Mutating a nanobody against a Bacillaceae DNA alkylation repair protein

The target is a DNA alkylation repair protein from Bacillaceae: MSEQVSKLKALFDENKNAANAGPMEAYMKHHFPFLGIKAPERTRLTRQFLNETAIHKGKTLPVSFLKELWALPEREYHYTAIDFTQRMHKVYEKEHLPFFEELIVTNSWWDSVDGLAPNVLGPYFKAYPDRLHHADKWALHENMWLRRTAILYQLKEKEQTDEERLFRYCRQNAQDPEFFIRKAIGWALREYSKTKPEPVENFIEKESLSNLSKREGLKQIQRVKKECSW

The starting nanobody, numbered sequentially along its chain: QVQLVESGGGVVQPGRSLRLSCAASGFISDDDDTGWYRQAPGKQRELVAYIDDSGEDIRYADSVKGRFTISRDNSKNTMYLQMNSLKPEDTAVYYCARYVGGYYVDFYWGQGTQVTVSS

A model of the two together, with the target as the first chain:
């Protein structure tokens, strides 16, 4: 264990909270242990750690440090690794994609994937659009977390959304009975409908989506219609 | 800030029903997941029921399955727990929880409402 990881671990261990850990673990179906450190406190502790070590001021992504955090069992370290990776987006290199893929397919649950997809893979593919053939493969992959990443990486793109690619990935997964895929399709369509409601409404009407994907995808469009029809 | 207010607790005889409500106010979203926890004296707080934002991921503790029903009404920012066939072991303070934020776990509790099942 590197000196930097040991320092962060000592700082987090001093601030663990058993009263919070139980409910956090139950919410995540006991897939991961938690220290019980909520996001505001985790952010404050991480800032203290960064001020003391300056590891975030390097010109390269510290992959070894991030892999050590990812290897720790408690979920707060995984969240810290995701946040740190996102923070360092300006130093991404094409060769980082295998590392990002490793994060998606290990310690996988909806929380880590939902952090990685829009916040890490979104900026990565914006910087390296010649790598988008990997997202095409992910949309058809046997691992559902890679499929969910393909559906969700454009969540924050608004007007810059590649609509053809978004709709293609949703269509390719439209018959998947997996809850986390059906929910991701609904969420991605709901979010994009805030920018382009008519293309989304037409897509949902034309395509054979699950009831969950349709209902969730239409939520924002229907909220706006209710507000305008009084 | 999110504020959660439970209501509907009380003292009832075994076999009777109660309906708990949890009204949310402040900075809230329909996309938040919600649940009910309970804490009996001397015990840790335990999950009773959970419902995600879509209403399709619903979970119950084994001890209440078939007797309790969780539901939500997003138009009123209110979550409900229908408790049927109440037993003395259901006696506890019941707390609603609301899970907020992005991809990481963060949550708020209500103040709790007492449910007492005794003759």
């Amino acid at each position: 264990m590197s000196e930097q990881v040991s320092k962060l671990k000592a700082l987090f261990d001093e601030n663990k909270n058993a009263a919070n850990a139980g409910p956090m673990e139950a919410y995540m179906k006991h897939h991961f242990p938690f220290l019980g450190i909520k996001a505001p406190e985790r952010t404050r502790l991480t800032r203290q750690f960064l001020n003391e070590t300056a590891i975030h001021k390097g010109k390269t992504l510290p992959v070894s440090f991030l892999k050590e955090l990812w290897a720790l069992p408690e979920r707060e370290y995984h969240y810290t690794a995701i946040d740190f990776t996102q923070r360092m987006h300006k130093v991404y290199e094409k060769e980082h994609l295998p590392f990002f893929e490793e994060l998606i397919v290990t310690n996988s649950w909806w929380d880590s994937v939902d952090g990685l997809a829009p916040n890490v893979l979104g900026p990565y593919f914006k910087a390296y659009p010649d790598r988008l053939h990997h997202a095409d493969k992910w949309a058809l992959h046997e691992n559902m977390w890679l499929r969910r990443t393909a559906i969700l990486y454009q969540l924050k793109e608004k007007e810059q959304t590649d609509e053809e690619r978004l709709f293609r990935y949703c269509r390719q997964n439209a018959q998947d009975p997996e809850f986390f895929i059906r929910k991701a399709i609904g969420w991605a369509l709901r979010e994009y409908s805030k920018t382009k409601p008519e293309p989304v409404e037409n897509f949902i009407e034309k395509e054979s989506l699950s009831n969950l994907s349709k209902r969730e995808g239409l939520k924002q469009i229907q909220r706006v219609k209710k507000e305008c029809s009084w | 800030q999110v504020q959660l207010v439970e209501s509907g607790g009380g003292v009832v005889q075994p076999g009777r029903s109660l309906r708990l409500s949890c009204a949310a106010s402040g900075f809230i979203s329909d996309d938040d997941d919600t649940g009910w926890y309970r804490q009996a004296p001397g015990k840790q707080r335990e999950l009773v029921a959970y419902i995600d934002d879509s209403g399709e991921d619903i979970r119950y503790a084994d001890s209440v399955k078939g007797r309790f029903t969780i539901s939500r009404d997003n138009s009123k920012n209110t979550m409900y727990l229908q408790m049927n066939s109440l037993k003395p072991e259901d006696t506890a303070v019941y707390y609603c929880a609301r899970y907020v934020g992005g991809y990481y776990v963060d949550f708020y509790w209500g103040q709790g409402t007492q449910v007492t099942v005794s003759s």

All structures and outcomes here are computed predictions, and none comes from an assay.

1. In the starting binder, Asp30 in CDR1 grazes target Arg223, and Tyr99 in CDR3 rests against target Tyr27. Is the D30Y/Y99N variant predicted to bind at least as well as the start? No, it falls far short. No reliable bound structure emerges. The small, polar asparagine may leave Tyr27 poorly covered, but either mutation could be responsible.

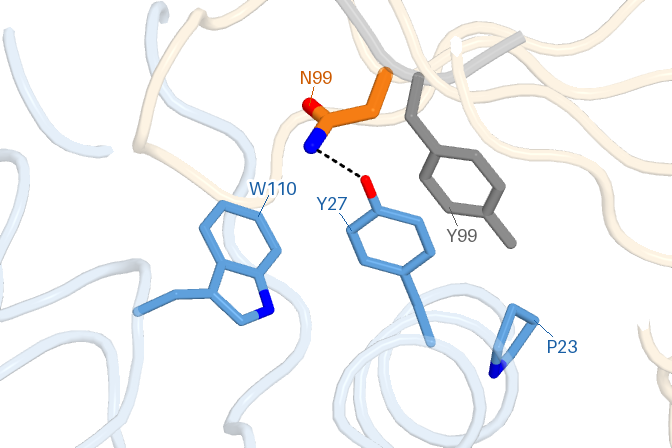
Y99N beside target Pro23, Tyr27 and Trp110, with the old side chain gray, the new one orange and target residues blue. Each close-up shows one of several predicted models, with close polar atoms joined by dashes; the discussion ignores those that don't recur across predictions.

2. Binder Tyr104 in CDR3 lies against target Ala39 and Tyr79. Up, down or flat: how does Y104M affect predicted binding? Up. Met104 settles against target Arg42, and a flexible, nonpolar chain may fit between these helices more easily than a rigid ring. This variant becomes the best design so far.

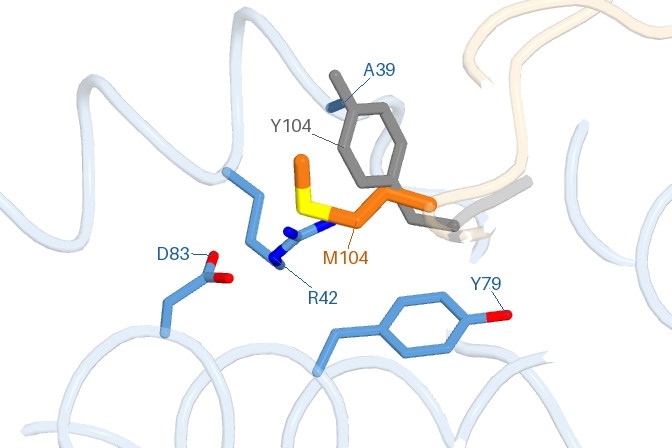
Y104M with target Ala39, Arg42, Tyr79 and Asp83.

3. Binder Tyr103 in CDR3 hydrogen-bonds to target Asp83, has a backbone hydrogen bond with Tyr79, and leans on Asp111, Asp114 and Gly115. Is Y103F expected to outperform the best design so far? No, it does far worse. Phe103 keeps the packing and adds target Ile82, but both hydrogen bonds disappear. In this setting, a ring among acidic residues probably needs its hydroxyl to anchor it.

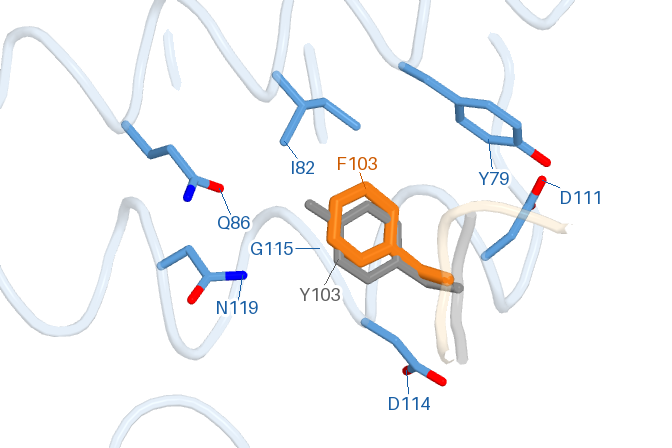
Y103F among target Tyr79, Ile82, Asp111, Asp114 and Gly115.

4. Binder Asp33 in CDR1 touches and hydrogen-bonds to target Tyr27, while binder Tyr103 bonds to target Tyr79 and Asp83. Does D33M/Y103H at least match the best design so far in modelled binding? No, it misses by a wide margin. The binder cannot be placed with confidence. Methionine cannot replace aspartate's hydrogen bond, and histidine may be too short to reach Asp83, so both could contribute.

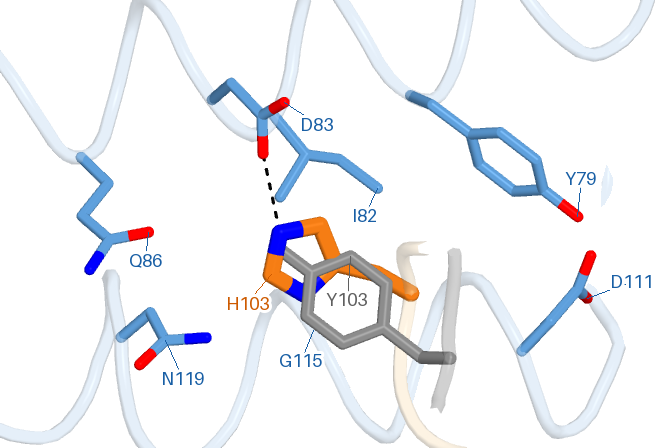
Y103H with target Tyr79, Ile82, Asp83 and Asp111.

5. Binder Asp52 in CDR2 forms a salt bridge with target Lys183, as binder Asp106 in CDR3 does with target Lys38. Does D52E/D106M send predicted binding up or down, or leave it flat? Far down. Glu52 keeps its bridge and meets target Phe179, but binder Ser54 loses touch with Lys183. Met106 lies against target Pro40, leaving Lys38. The lost charge pair may matter, or the longer glutamate may displace CDR2.

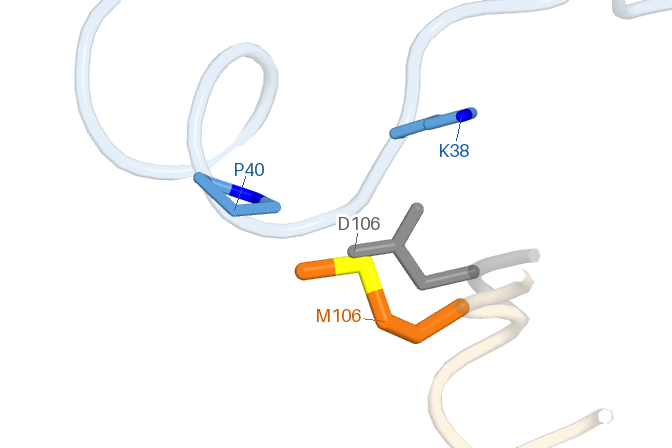
D106M near target Lys38 and Pro40.

6. D52Y alone replaces the binder aspartate paired with target Lys183. Is this variant predicted to bind better than the best design so far? No, it is much worse. The prediction settles on no dependable arrangement. Tyrosine removes the negative charge and adds bulk, which suggests that this spot beside the lysine favors a compact acid.

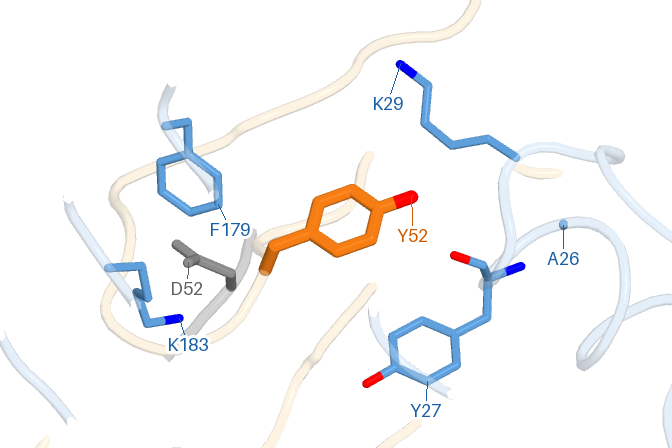
D52Y laid onto the earlier design's pose, with target Tyr27, Lys29, Phe179 and Lys183.

7. Binder Asp106 pairs with target Lys38. Its CDR3 neighbor Phe107 has a backbone hydrogen bond to that lysine and covers it along with target Asn20, Pro23 and Met24. Does D106Y/F107L clear the bar of predicted binding set by the best design so far? No, it falls far below. There is no trustworthy complex to inspect. Losing a salt bridge and a broad aromatic face together plausibly loosens this end of the loop.

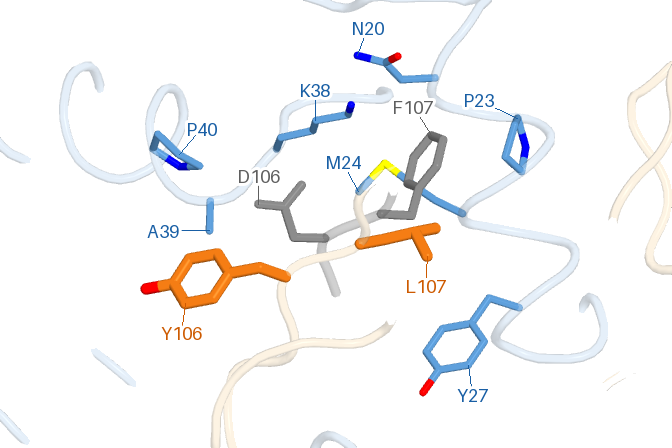
D106Y/F107L with target Asn20, Pro23, Met24, Lys38 and Pro40.

8. Binder Glu56 in CDR2 touches target Phe179 and Leu212 and forms a salt bridge with Arg182. Binder Val105 in CDR3 sits on target Met24, Tyr27 and Met28. Up, down or flat: where does E56W/V105F take computed binding? Up. Trp56 gives up the bridge but lies against Phe179, Leu212 and Arg215 of the target, while Phe105 keeps valine's partners and adds target Phe34. Larger rings probably fill these mostly nonpolar patches better, though their separate shares are unknown. Both mutations are carried forward.

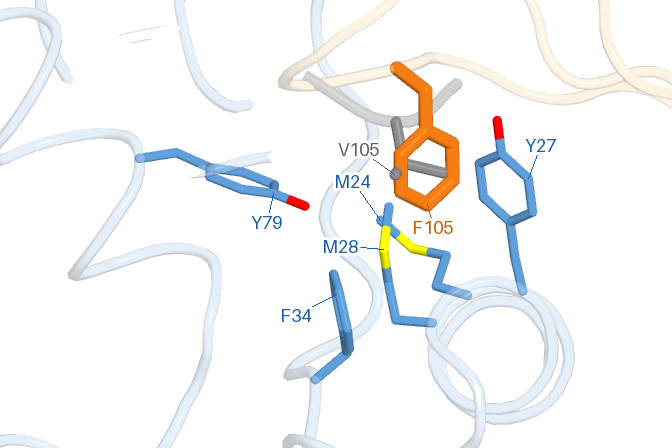
V105F among target Met24, Tyr27, Met28, Phe34 and Tyr79.

9. Binder Asp53 in CDR2 pairs with target Lys183 but also sits near the like charge of target Glu216. Should D53G be expected to outperform the best design so far? No, it underperforms. Gly53 only brushes target Lys183 and Lys219. Binder Asp31 gains salt bridges to target Arg190 and Lys219 while itself nearing Glu216, and binder Tyr99 loses a hydrogen bond to target Pro23. The Lys183 pairing seems worth the nearby repulsion, although glycine may also make the loop too flexible.

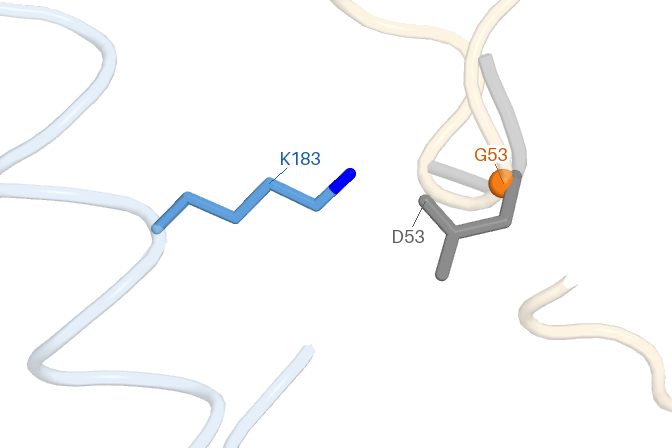
D53G beside target Lys183.

10. Binder Tyr99 rests on target Tyr27 and hydrogen-bonds to the backbone of Pro23. Binder Tyr103, now without its earlier hydrogen bonds, lies against target Asp111, Asp114 and Gly115. Is Y99F/Y103P predicted to be at least as good as the best design so far? Yes, and it surpasses it. Phe99 keeps Tyr27 but loses the hydrogen bond, and Pro103 meets target Trp110, Asp111 and Asp114. Binder Met104 trades target Asp83 for Ile82, and binder Phe107 leaves Pro23. Proline may stiffen CDR3 usefully where the tyrosine no longer anchors it, but neither mutation is tested alone. Both are kept.

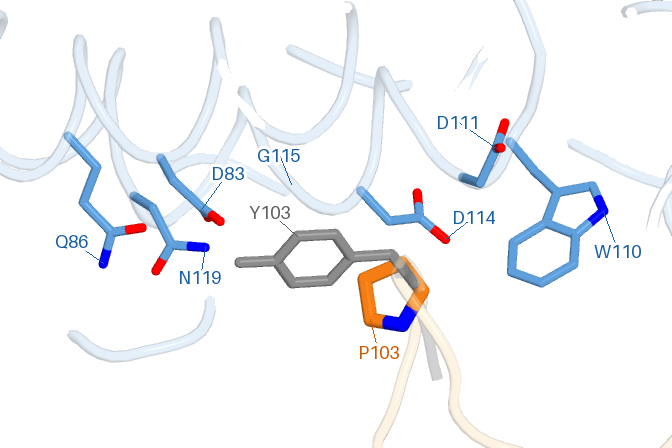
Y103P with target Asp83, Trp110, Asp111, Asp114 and Gly115.

11. Binder Ser54 in CDR2 has a backbone hydrogen bond with target Arg215 and touches Glu216, while binder Asp106 now rests on target Pro40. Is modelled binding up, down or flat with S54Q/D106Q? Sharply down. Gln54 hydrogen-bonds to both Arg215 and Glu216, but Gln106 finds no lasting partner. Despite gains around target Asn20 and Pro23, binder Asp33 and Tyr37 lose their hydrogen bonds to target Tyr27 and Pro23, and binder Leu47 leaves target Ala26. The longer side chains may disturb the wider fit.

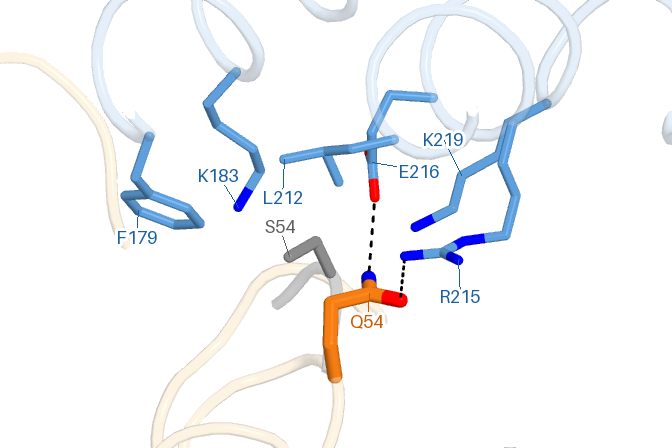
S54Q with target Lys183, Leu212, Arg215 and Glu216.

12. In the binder's CDR2, Asp52 pairs with target Lys183 and Asp57 lies against target Phe179. Does D52M/D57V beat the best design so far in predicted binding? No, it trails badly. No convincing docked position is found. Valine might seem suited to a phenylalanine neighbor, but the likelier influence is the lost charge at position 52, as with D52Y.

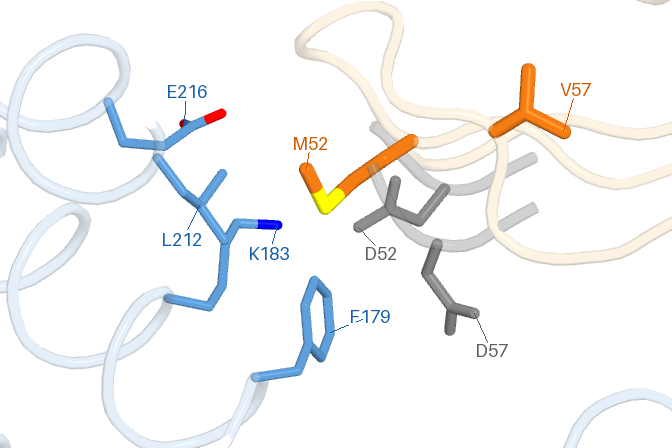
D52M/D57V near target Phe179, Lys183, Leu212 and Glu216.

13. Binder Tyr50 in CDR2 leans on target Tyr27. Binder Phe107 covers target Asn20, Met24 and Lys38, with a backbone hydrogen bond to the lysine. Is Y50F/F107S computed to hold level with the best design so far? No, it drops far behind. Phe50 still meets Tyr27, while Ser107 has only a hydrogen bond to Lys38. Among other rearrangements, binder Pro103 leaves target Trp110, Asp111 and Asp114 for Tyr79. Removing the ring at 107 may unseat CDR3, though the hydroxyl lost at 50 could also count.

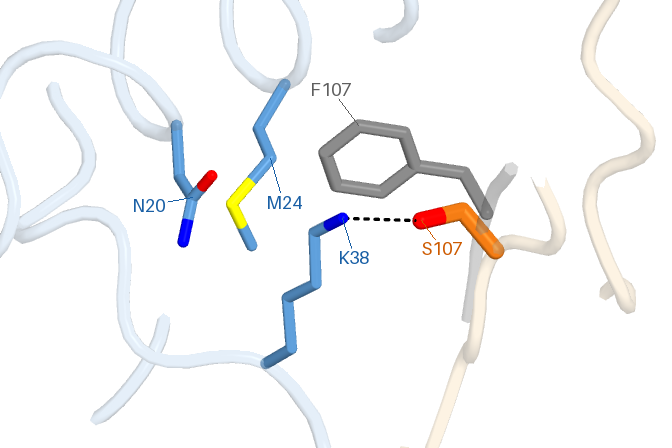
F107S with target Asn20, Met24 and Lys38.

14. Binder Trp56 lies against target Asn211, Leu212 and Arg215, and binder Phe99 against target Tyr27. Up, down or flat: what does W56E/F99Y, which restores two starting residues, do to predicted binding? Steeply down. The complex becomes too uncertain for contacts to explain the result. Both residues were tolerated earlier, so the design may have come to depend on Trp56, Phe99 or both as CDR3 changed.

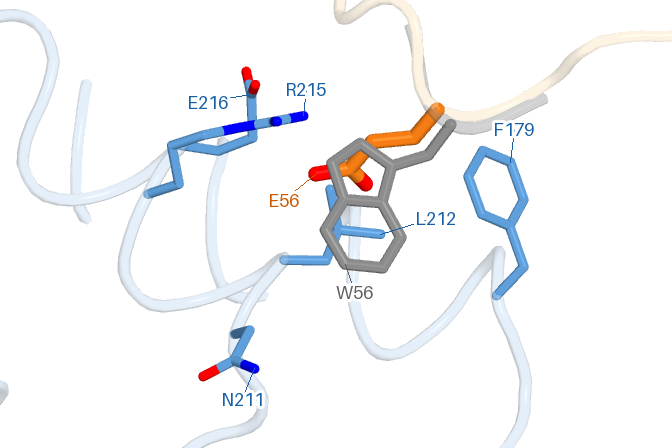
W56E laid onto the earlier design's pose, with target Phe179, Asn211, Leu212 and Arg215.

15. Binder Asp33 touches and hydrogen-bonds to target Tyr27, and binder Asp106 contacts target Pro40. Is D33G/D106G modelled as a stronger binder than the best design so far? No, as a far weaker one. Gly33 has a backbone hydrogen bond with Tyr27, and Gly106 only skims target Ala39 and Arg42. The binder shifts: its framework residues Tyr37 and Arg45 gain contacts, but its Asp57 leaves target Phe179 and its Pro103 leaves target Trp110 and Asp111. The glycines probably let the loops slip.

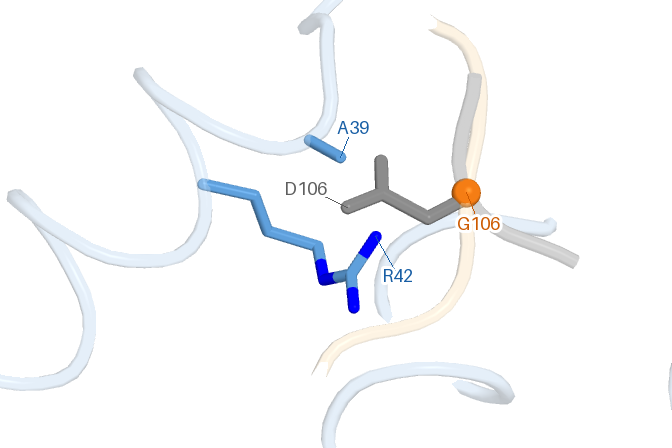
D106G with target Ala39 and Arg42, the old binder laid onto the new pose.

16. Binder Asp33 holds target Tyr27 by a hydrogen bond, and binder Asp52 holds target Lys183 by a salt bridge. Does D33F/D52Y reach the predicted standard of the best design so far? No, it comes nowhere near. No credible binding mode appears. D52Y alone had the same effect in an earlier design, so it may be enough to explain this, and Phe33 offers no rescue.

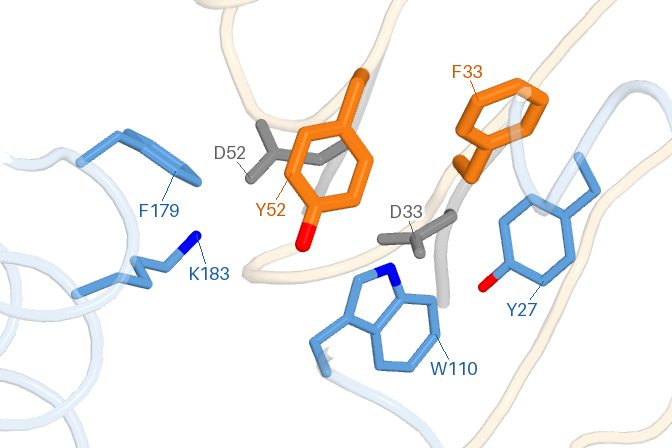
D33F/D52Y with target Tyr27, Trp110, Phe179 and Lys183.

17. Binder Asp33 and Tyr50 both press against target Tyr27, and Asp33 also hydrogen-bonds to it. Is D33N/Y50H expected to outperform the best design so far? No, it underperforms heavily. Asn33 stays in contact but loses the bond, His50 hardly reaches Tyr27, and binder Pro103 parts from target Trp110, Asp111 and Asp114. A looser hold on Tyr27, through either mutation, may spread to CDR3.

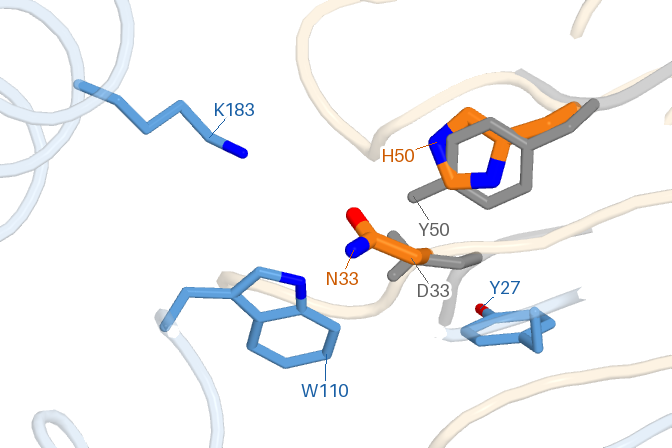
D33N/Y50H with target Tyr27, Trp110 and Lys183.

The best design overall carries E56W/Y99F/Y103P/Y104M/V105F. Its interface is modelled with confidence, and it is predicted to bind far better than the start.

Its sequence: QVQLVESGGGVVQPGRSLRLSCAASGFISDDDDTGWYRQAPGKQRELVAYIDDSGWDIRYADSVKGRFTISRDNSKNTMYLQMNSLKPEDTAVYYCARFVGGPMFDFYWGQGTQVTVSS

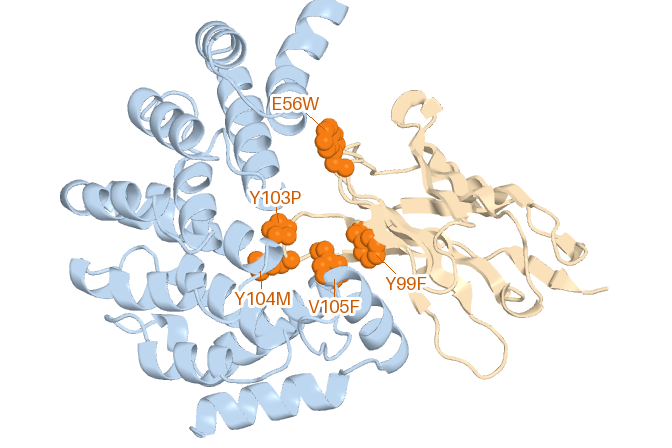
The whole final complex, with the target pale blue, the binder pale orange and side chains that differ from the start as orange spheres.

The predictions favor a binder that surrounds target Tyr27 and covers the nonpolar surface beside it. Binder Asp33 supplies a hydrogen bond to that tyrosine, Tyr50 and Phe99 enclose it, and Phe105 and Phe107 extend the aromatic cover over target Met24, Met28, Phe34 and Lys38. Elsewhere in CDR3, they favor a flexible, nonpolar methionine at 104, near target Tyr79 and Ile82, and a compact proline at 103, against target Trp110.

In CDR2, they favor aspartates at 52 and 53 facing target Lys183, and a large ring at 56 against target Leu212 and Arg215. Of the retained mutations, only Y104M is tested alone, so the rest are supported as pairs.

The changes to avoid, on these predictions, are removing the acids beside Lys183, shrinking the rings around the Tyr27 patch, and stripping the hydroxyl from binder Tyr103 while it bonds to target Asp83. Every variant that replaces binder Asp33 or Asp106 also fares much worse, though always alongside another mutation. New hydrogen bonds or salt bridges appear to offer little when established contacts are lost with them.